# Reading mutations in a minibinder against Tneu_1348

The target is the UPF0173 metal-dependent hydrolase Tneu_1348 from Pyrobaculum neutrophilum.

Target sequence: MQIRWFGHSAFMVEVQGLKLLIDPWISNPLSPTSPQEVANMRPTHILITHDHFDHMGDAVDISKAAGAPIVGTYELTLEVAEKGIPEAQTVPMNIGGTIKLGDGVEVYMTPALHTANRGAPSGFVIATPQGTVYHAGDTGLFRDMELIAELYDIDVAMLPIGSVFTMGPREAAIATQFLRPRRVVPMHYNTFPLIRQDPEDFKARVEAVSRAKVYIMKPGDVLKL

Starting minibinder, the first template: SKKQTLREYFKAYMAWFEEYERDNPYGSEDYEEAFQRFNKQYAKDKGLTAEDIERILRLIRAM

The two are predicted to dock like this:
């Protein structure tokens, strides 16, 4: 299983022949690549946590170019359909639901304590025979992160640390205690000045209060499990 | 395109901030004035209106 970071909240999880592209704002200022290059990687699914521009990003363009279905809340799938994605190329789900993608890969939609224009903000658990990944989307700290940990043994949690609009490092360290992941990847920071953070400070906070290891990725890096 | 315009703005904003921070190691007091000057100059250089800049700022606040 491989996890590639494109900057901000944009990731690709490659597992069991699937290429799951999450929150693909590939055009973000930290990104080492382009939407066209990512479409050429042949994503099999595009997962969108919510419809803010820095998460939905280039999803419609990449879906059109690669033929990849868009997974999101029902209302988010209606929104992308209005932008020219065929209904048959959408996979609606909702918070607390699960879909199965074959080969022992399932996607569970979590709550997120945030906002959205249409639908509701969410996160995703991607559970596979090779490991389980949690992408929190944009969220504040919430106690029911403990319930996610009761349902799944999380190998990697991708947590926003930018503060202002999401958790900052303090809240994300507590979220790590609730989620009990083996590893944490900080995201949604340093993309613009208001969300500037020192990821080494976040690493120190997390490792002081949990057994989790913080893996500070650079845009373009690949984490192999 | 609107997406390419936003990408260009965010790159310019980050580059400006890195220079601003080097030139003002102690001062958050000047930030809002310096940021307004950056946006005014950026809009002038790119042929953008004040409304175009305000739309970008609303998107930033929605992140």
């Amino acid at each position: 299983m491989q996890i590639r970071w494109f900057g901000h909240s944009a990731f690709m999880v490659e597992v069991q022949g699937l290429k799951l592209l999450i929150d693909p704002w590939i055009s973000n200022p930290l990104s080492p690549t382009s939407p066209q290059e990512v479409a050429n990687m042949r994503p099999t699914h595009i997962l969108i946590t919510h419809d803010h521009f820095d998460h939905m990003g280039d999803a419609v363009d990449i879906s059109k170019a690669a033929g990849a279905p868009i997974v999101g809340t029902y209302e988010l799938t209606l929104e992308v359909a209005e932008k020219g994605i065929p209904e048959a190329q959408t996979v609606p789900m909702n918070i607390g639901g699960t879909i199965k993608l074959g080969d022992g890969v399932e996607v569970y939609m979590t709550p997120a304590l945030h906002t959205a224009n249409r639908g509701a903000p969410s996160g995703f658990v991607i559970a596979t025979p090779q490991g389980t990944v949690y992408h929190a989307g944009d969220t504040g700290l919430f106690r029911d992160m403990e319930l996610i940990a009761e349902l799944y043994d999380i190998d990697v949690a991708m947590l926003p640390i930018g503060s202002v609009f999401t958790m900052g490092p303090r809240e994300a360290a507590i979220a790590t205690q609730f989620l009990r992941p083996r590893r944490v990847v900080p995201m949604h920071y340093n993309t613009f000045p208001l969300i500037r953070q020192d990821p080494e400070d976040f690493k120190a906070r997390v490792e002081a209060v949990s057994r989790a290891k913080v893996y500070i990725m650079k845009p373009g890096d690949v984490l192999k499990l | 395109s609107k997406k390419q315009t936003l990408r260009e703005y965010f790159k310019a904003y980050m580059a400006w901030f890195e220079e601003y921070e080097r030139d003002n190691p102690y001062g958050s007091e000047d930030y809002e004035e310096a940021f307004q000057r950056f946006n005014k100059q950026y809009a002038k250089d790119k042929g953008l209106t004040a409304e175009d800049i305000e739309r970008i700022l609303r998107l930033i606040r929605a992140m």

No affinity measurements support what follows: the structures and outcomes are all predictions.

## Mutant 1: F17M

F17M underperforms the starting template in silico. The mutation replaces an aromatic ring in the binder's first helix with a flexible, sulfur-containing chain. Neither design can be placed reliably on the target, so contacts cannot explain the difference. The template stays as it is.

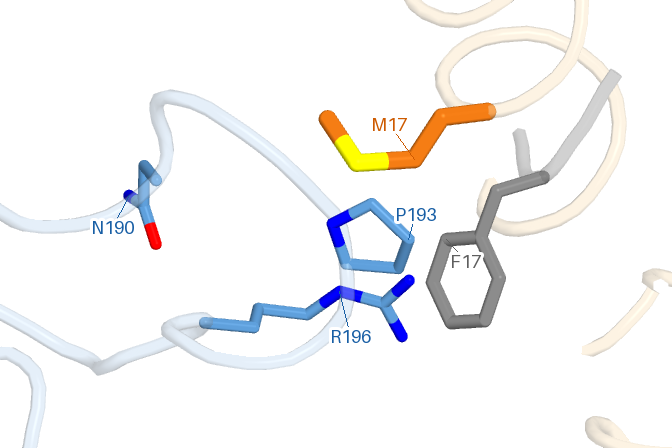
F17M near target Asn190, Pro193 and Arg196, with the old side chain in gray, the new one in orange and target residues in blue. Here and below, any dashes link polar atoms that lie close in one sampled model; some don't hold up in repeat predictions, and the text doesn't count them.

## Mutant 2: K3R and I60M

Together, K3R and I60M are expected to hurt. The first keeps a positive charge in binder helix 1, and the second swaps a branched hydrophobic side chain in helix 3 for an unbranched one. The binding mode remains uncertain and the two effects cannot be separated. Neither mutation is kept.

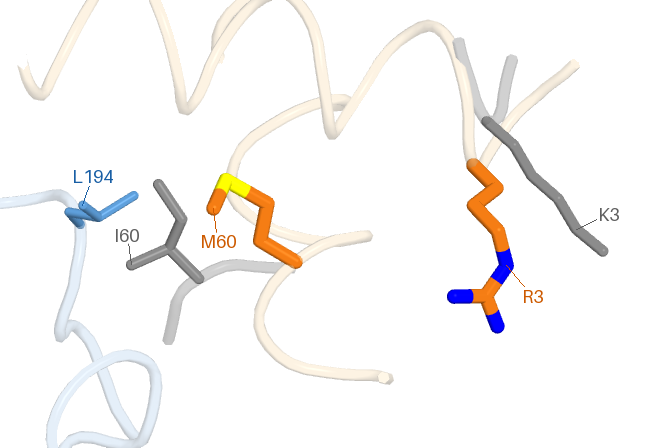
K3R and I60M with target Leu194, the old binder superimposed on the new pose.

## Mutant 3: L59F

With L59F, the binder underperforms in silico. Phenylalanine keeps this helix 3 position hydrophobic but makes it larger and flatter. Without a trustworthy model of either complex, there is no telling whether the ring disturbs the interface or the binder's own packing. Leu59 stays.

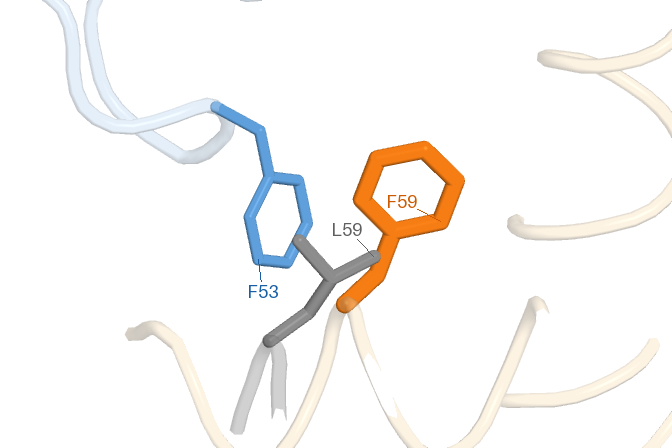
L59F beside target Phe53.

## Mutant 4: F17H and A62Q

The mutant carrying F17H and A62Q outperforms the template in silico by a wide margin and replaces it. The binder now settles into a well-defined position. Its His17, in helix 1, rests against target Pro193, while its Gln62, in helix 3, lies against target His52 and forms a backbone hydrogen bond with it.

Histidine retains a flat ring suited to a proline's surface, and glutamine reaches farther than alanine, so either could contribute. A backbone hydrogen bond, however, need not depend on the side chain. Because the mutations arrive together, the credit belongs to the pair.

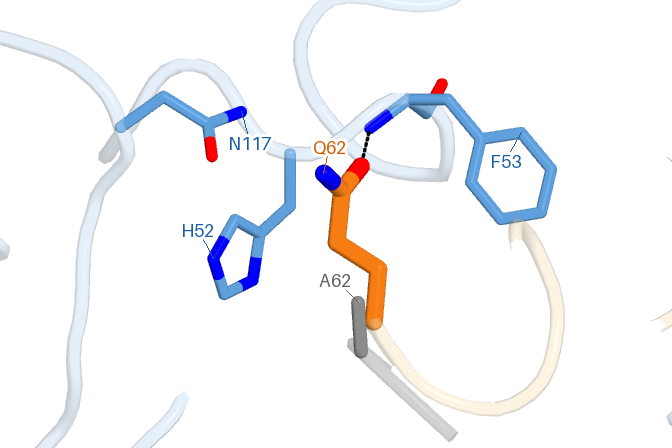
A62Q among target His52, Phe53 and Asn117.

## Mutant 5: I60W

I60W is expected to hurt badly. In the template, Ile60 of binder helix 3 makes a hydrophobic contact with target Phe192; with tryptophan there, the complex loses its defined arrangement. Tryptophan is also hydrophobic, but its double ring is probably too bulky for the space isoleucine fills. The template keeps Ile60.

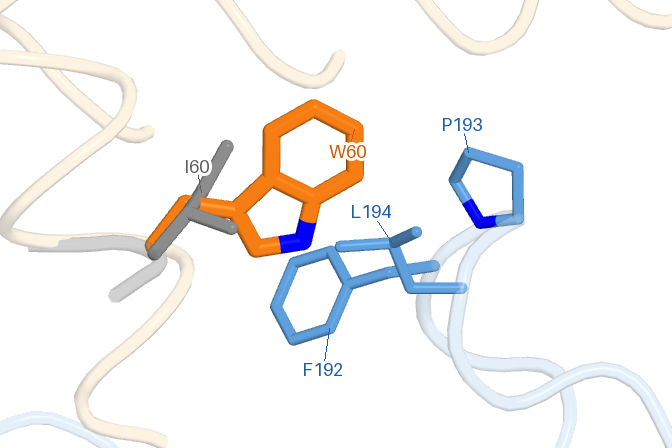
I60W next to target Phe192, Pro193 and Leu194.

## Mutant 6: M63Q

M63Q underperforms severely in silico and is dropped. Met63, in the loop that ends the binder, nestles among target Trp25, Phe53, Asp54 and Phe192. The mutant has no dependable placement. Glutamine is about as long as methionine, which points to polarity as the likely problem: an amide gives up hydrogen bonds to water on entering a largely aromatic site and may get little back.

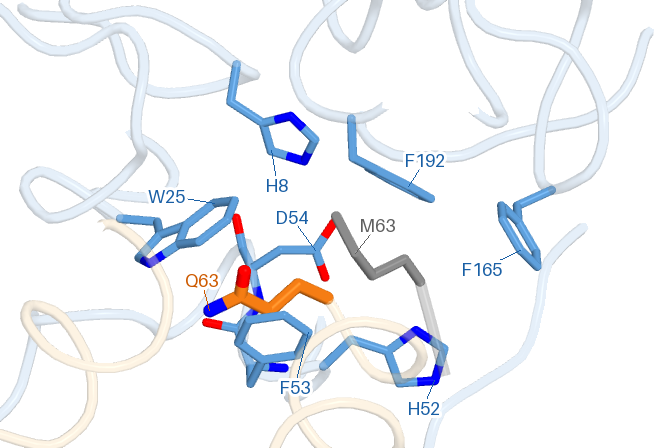
M63Q overlaid on the template's pose, with target His8, Trp25, His52, Phe53, Asp54, Phe165 and Phe192.

## Mutant 7: E18F

E18F is expected to hurt a great deal. Glu18, in binder helix 1, only grazes target Arg196, yet replacing it leaves the binding mode unresolved. So slight a contact does not explain the result. Losing a negative charge near the arginine or exposing a greasy ring to water might contribute. Glu18 is retained.

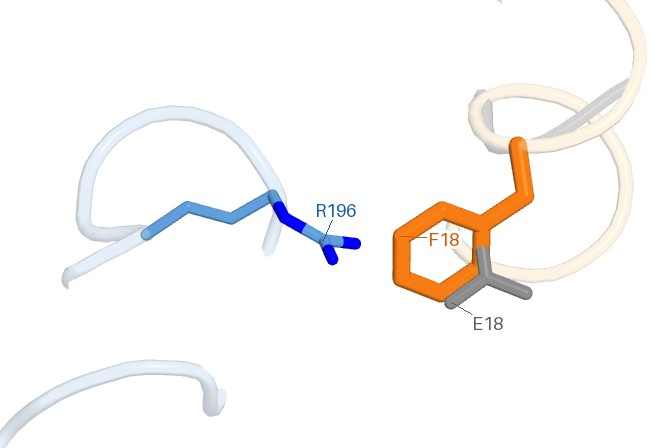
E18F near target Arg196, with the mutant superimposed on the template's pose.

## Mutant 8: R7L

In silico, R7L underperforms the template. Arg7, in binder helix 1, leans on target Ser27 and hydrogen-bonds to the backbone of target Asn28 and Ser31. Leu7 touches target Pro29 instead, and binder Lys11 loses its own contact with that proline.

Loops often expose backbone carbonyls, which arginine can reach with several hydrogen-bond donors. Leucine's side chain has none, and its new hydrophobic contact apparently fails to compensate. Arg7 stays.

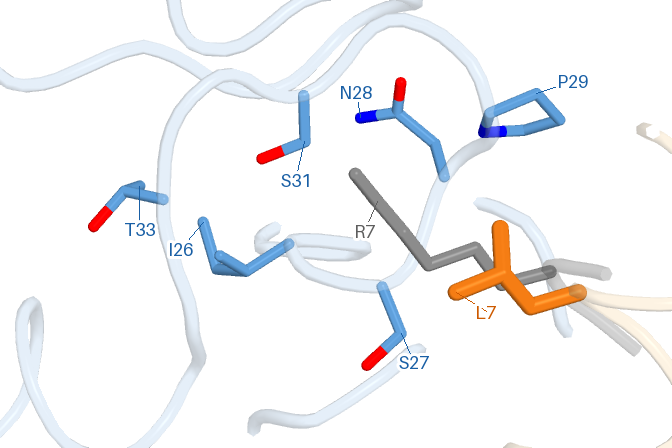
R7L alongside target Ile26, Ser27, Asn28, Pro29, Ser31 and Thr33.

## Mutant 9: R7Q and H17I

Combining R7Q with H17I is expected to hurt substantially, and the template is unchanged. Both mutations alter helix 1 contacts: Arg7 with the target loop around Asn28, and His17 with target Pro193. The mutant no longer docks convincingly. Glutamine can donate hydrogen bonds but is shorter than arginine and uncharged, while isoleucine lacks histidine's flat face. Either change, or both, could be responsible.

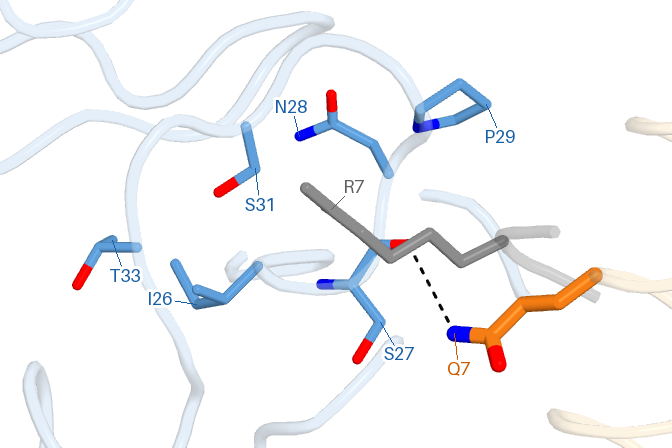
R7Q with target Ile26, Ser27, Asn28, Pro29, Ser31 and Thr33.

## Mutant 10: M63W

M63W underperforms by a large margin in silico. Where binder Met63 fits against target Trp25, Phe53, Asp54 and Phe192, the tryptophan mutant yields no reliable complex. Taken with M63Q, this suggests that the site needs a side chain both nonpolar and pliable, able to bend between rings as a rigid indole cannot. Met63 remains.

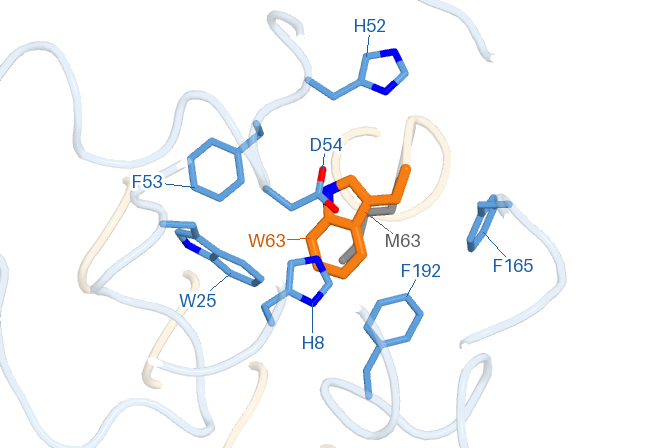
M63W amid target His8, Trp25, His52, Phe53, Asp54, Phe165 and Phe192.

## Mutant 11: R61I

R61I is expected to hurt sharply and is not kept. Arg61, in binder helix 3, makes only glancing contact with target Phe165, but the mutant's position on the target becomes uncertain. The contacts offer little explanation. One possibility lies within the binder, since β-branched isoleucine favors a helix less than arginine does.

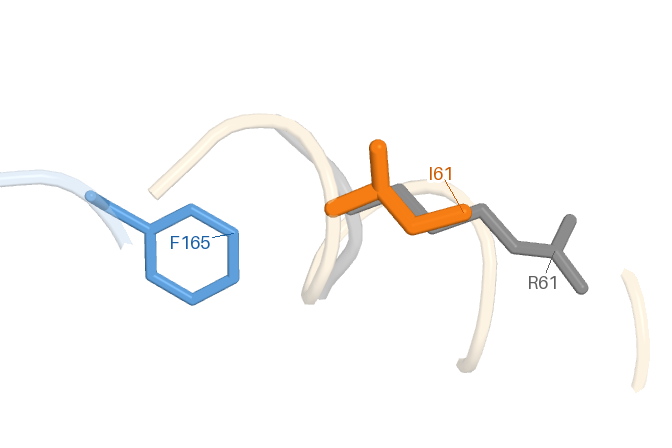
R61I near target Phe165.

## Mutant 12: K2F

K2F outperforms the template in silico and is carried forward. Neither lysine nor phenylalanine holds a consistent target contact from this spot at the start of binder helix 1. The visible change is at binder Arg7, whose packing shifts from target Ser27 to Pro29. The benefit may therefore be indirect, perhaps through the way the helix sits, though the contacts do not establish a cause.

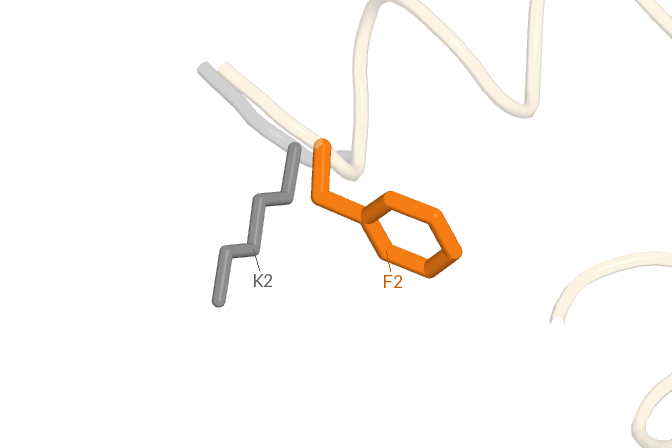
K2F, with no target residue close enough to be drawn.

## Mutant 13: E21D

E21D is expected to hurt relative to the new template. Glu21, in binder helix 1, forms a salt bridge with target Arg196, and so does Asp21, leaving the loss unexplained by contacts alone. Aspartate is one methylene shorter and a poorer helix former, so it may make the same pairing at a greater cost. The template keeps Glu21.

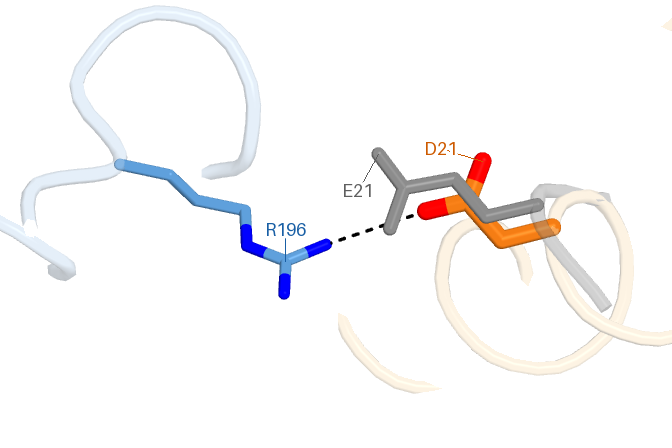
E21D opposite target Arg196.

## Mutant 14: F10L

F10L is expected to help, and this mutant becomes the template. Phe10, in binder helix 1, contacts target Trp25, Pro29, Phe53 and Phe192, whereas Leu10 keeps only Trp25 and Pro29. Elsewhere, binder Phe2 now reaches target Phe53, and binder Gln62 gains a hydrogen bond to target Asn117. Binder Tyr13 lets go of target Phe192, and binder Met63 of target Phe53.

The smaller leucine plausibly lets the binder settle differently against the target's aromatic rings. A residue can touch less of the target while the design as a whole improves.

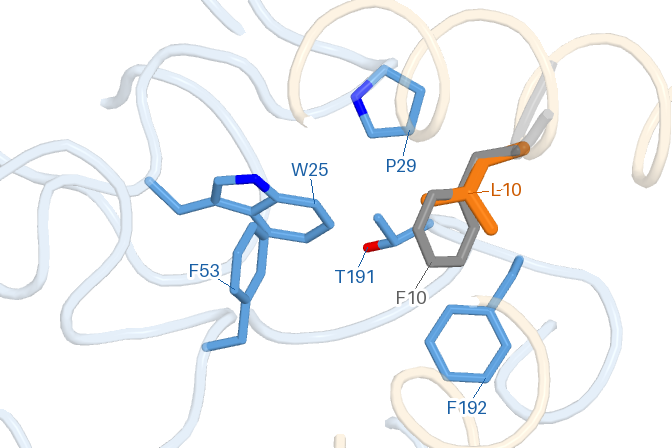
F10L among target Trp25, Pro29, Phe53, Thr191 and Phe192.

## Mutant 15: M14I

The M14I mutant underperforms in silico. Met14 extends from binder helix 1 to target Asn190, Phe192 and Pro193. Ile14 gives up that loop and touches target Pro29 instead. Both side chains are hydrophobic and similar in volume, so the likely difference is reach: isoleucine branches close to the backbone, while methionine stretches outward. Met14 is retained.

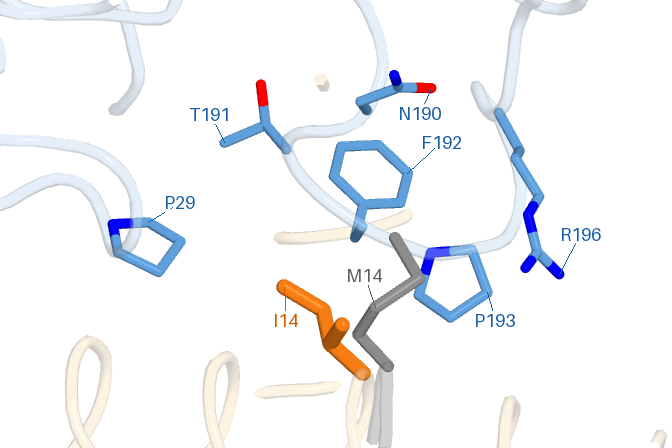
M14I with target Pro29, Asn190, Thr191, Phe192, Pro193 and Arg196.

## Mutant 16: Y13F and H17Q

Y13F with H17Q roughly matches the template in silico, and neither is adopted. Both helix 1 positions keep their contact with target Pro193, and Phe13, lacking tyrosine's hydroxyl, also meets target Leu194. Neither that hydroxyl nor the histidine ring seems essential, although opposing effects could be cancelling.

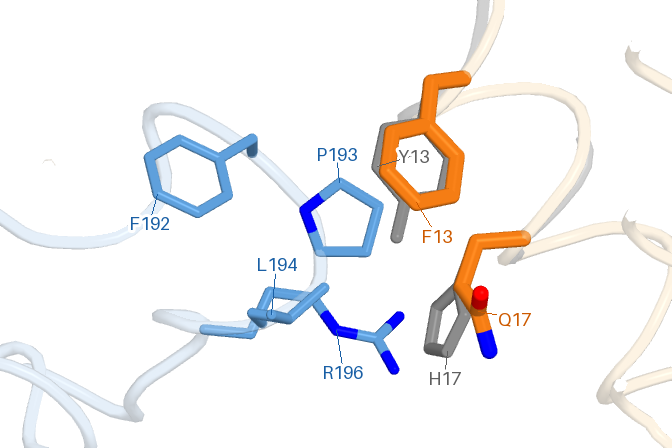
Y13F and H17Q near target Phe192, Pro193, Leu194 and Arg196.

## Mutant 17: H17Y and Y20F

The pairing of H17Y and Y20F is expected to make little difference, so the template stands. Binder Tyr17 preserves histidine's contact with target Pro193 and extends to target Arg196. Position 20, farther along the same helix, has no persistent target contact with either ring. Once again, an added contact brings no clear gain.

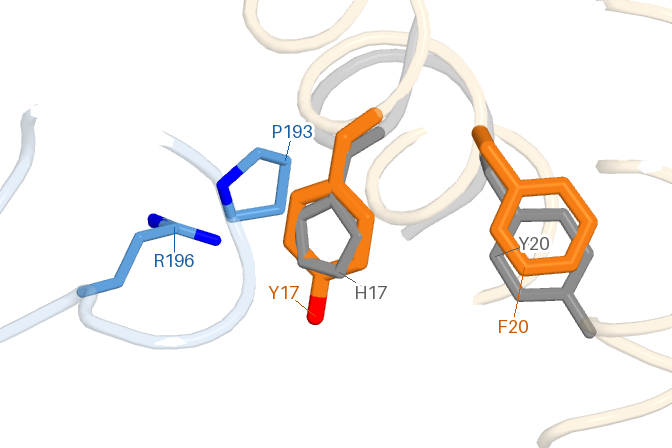
H17Y and Y20F with target Pro193 and Arg196.

## Mutant 18: L10M and I60L

L10M and I60L together underperform in silico and are set aside. In binder helix 1, Met10 keeps target Trp25 and Pro29 and adds Thr191 and Phe192. In helix 3, Leu60 touches target Phe192 as isoleucine does.

Binder Met63 regains target Phe53, but binder Phe2 loses it, and binder Gln62 loses both its packing against target His52 and its hydrogen bond to target Asn117. This partly reverses the rearrangement seen with F10L, which may account for the decline, but neither mutation can be blamed alone.

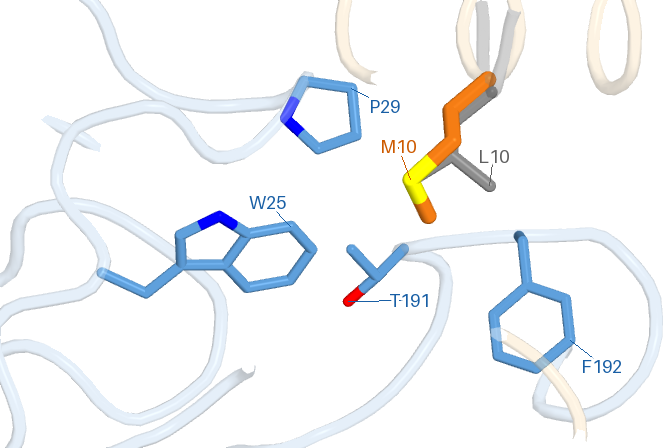
L10M beside target Trp25, Pro29, Thr191 and Phe192.

## The final template: K2F, F10L, F17H and A62Q

Mutant 14 is the best design of the series. It far outperforms the start in silico, and its interface is predicted with confidence.

Final sequence: SFKQTLREYLKAYMAWHEEYERDNPYGSEDYEEAFQRFNKQYAKDKGLTAEDIERILRLIRQM

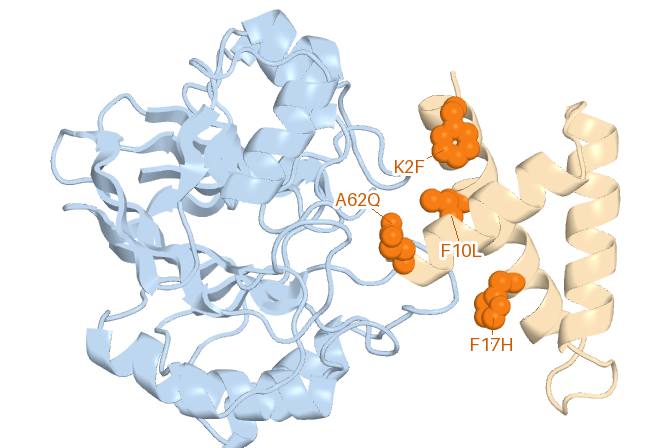
The whole final complex, with the target in pale blue, the binder in pale orange and the side chains that differ from the start as orange spheres.

## What this target wants from a binder

The predictions favor a hydrophobic center of moderately sized side chains, laid against the target loops bearing Trp25, Pro29, Phe53, Phe192 and Pro193. On the binder, that means leucine at 10, long and flexible methionines at 14 and 63, and isoleucine at 60. Binder Phe2, Leu6 and Leu59 gather around target Phe53.

Around this center, the models favor long polar side chains. Binder Arg7 hydrogen-bonds to the backbone of target Asn28 and Ser31, binder Glu21 pairs with target Arg196, and binder Gln62 engages target His52 and Asn117. Binder Lys3 forms salt bridges with Asp58 and Asp61 on a target helix, though it is never varied alone. Binder positions 13 and 17 cover target Pro193 and appear more tolerant, with His17 and Gln62 supported as a pair.

The predictions argue against tryptophan at binder positions 60 and 63, glutamine at 63, and shorter side chains at 7, 14 and 21. They also disfavor the hydrophobic replacements tried for binder Glu18 and Arg61, even though those residues scarcely meet the target.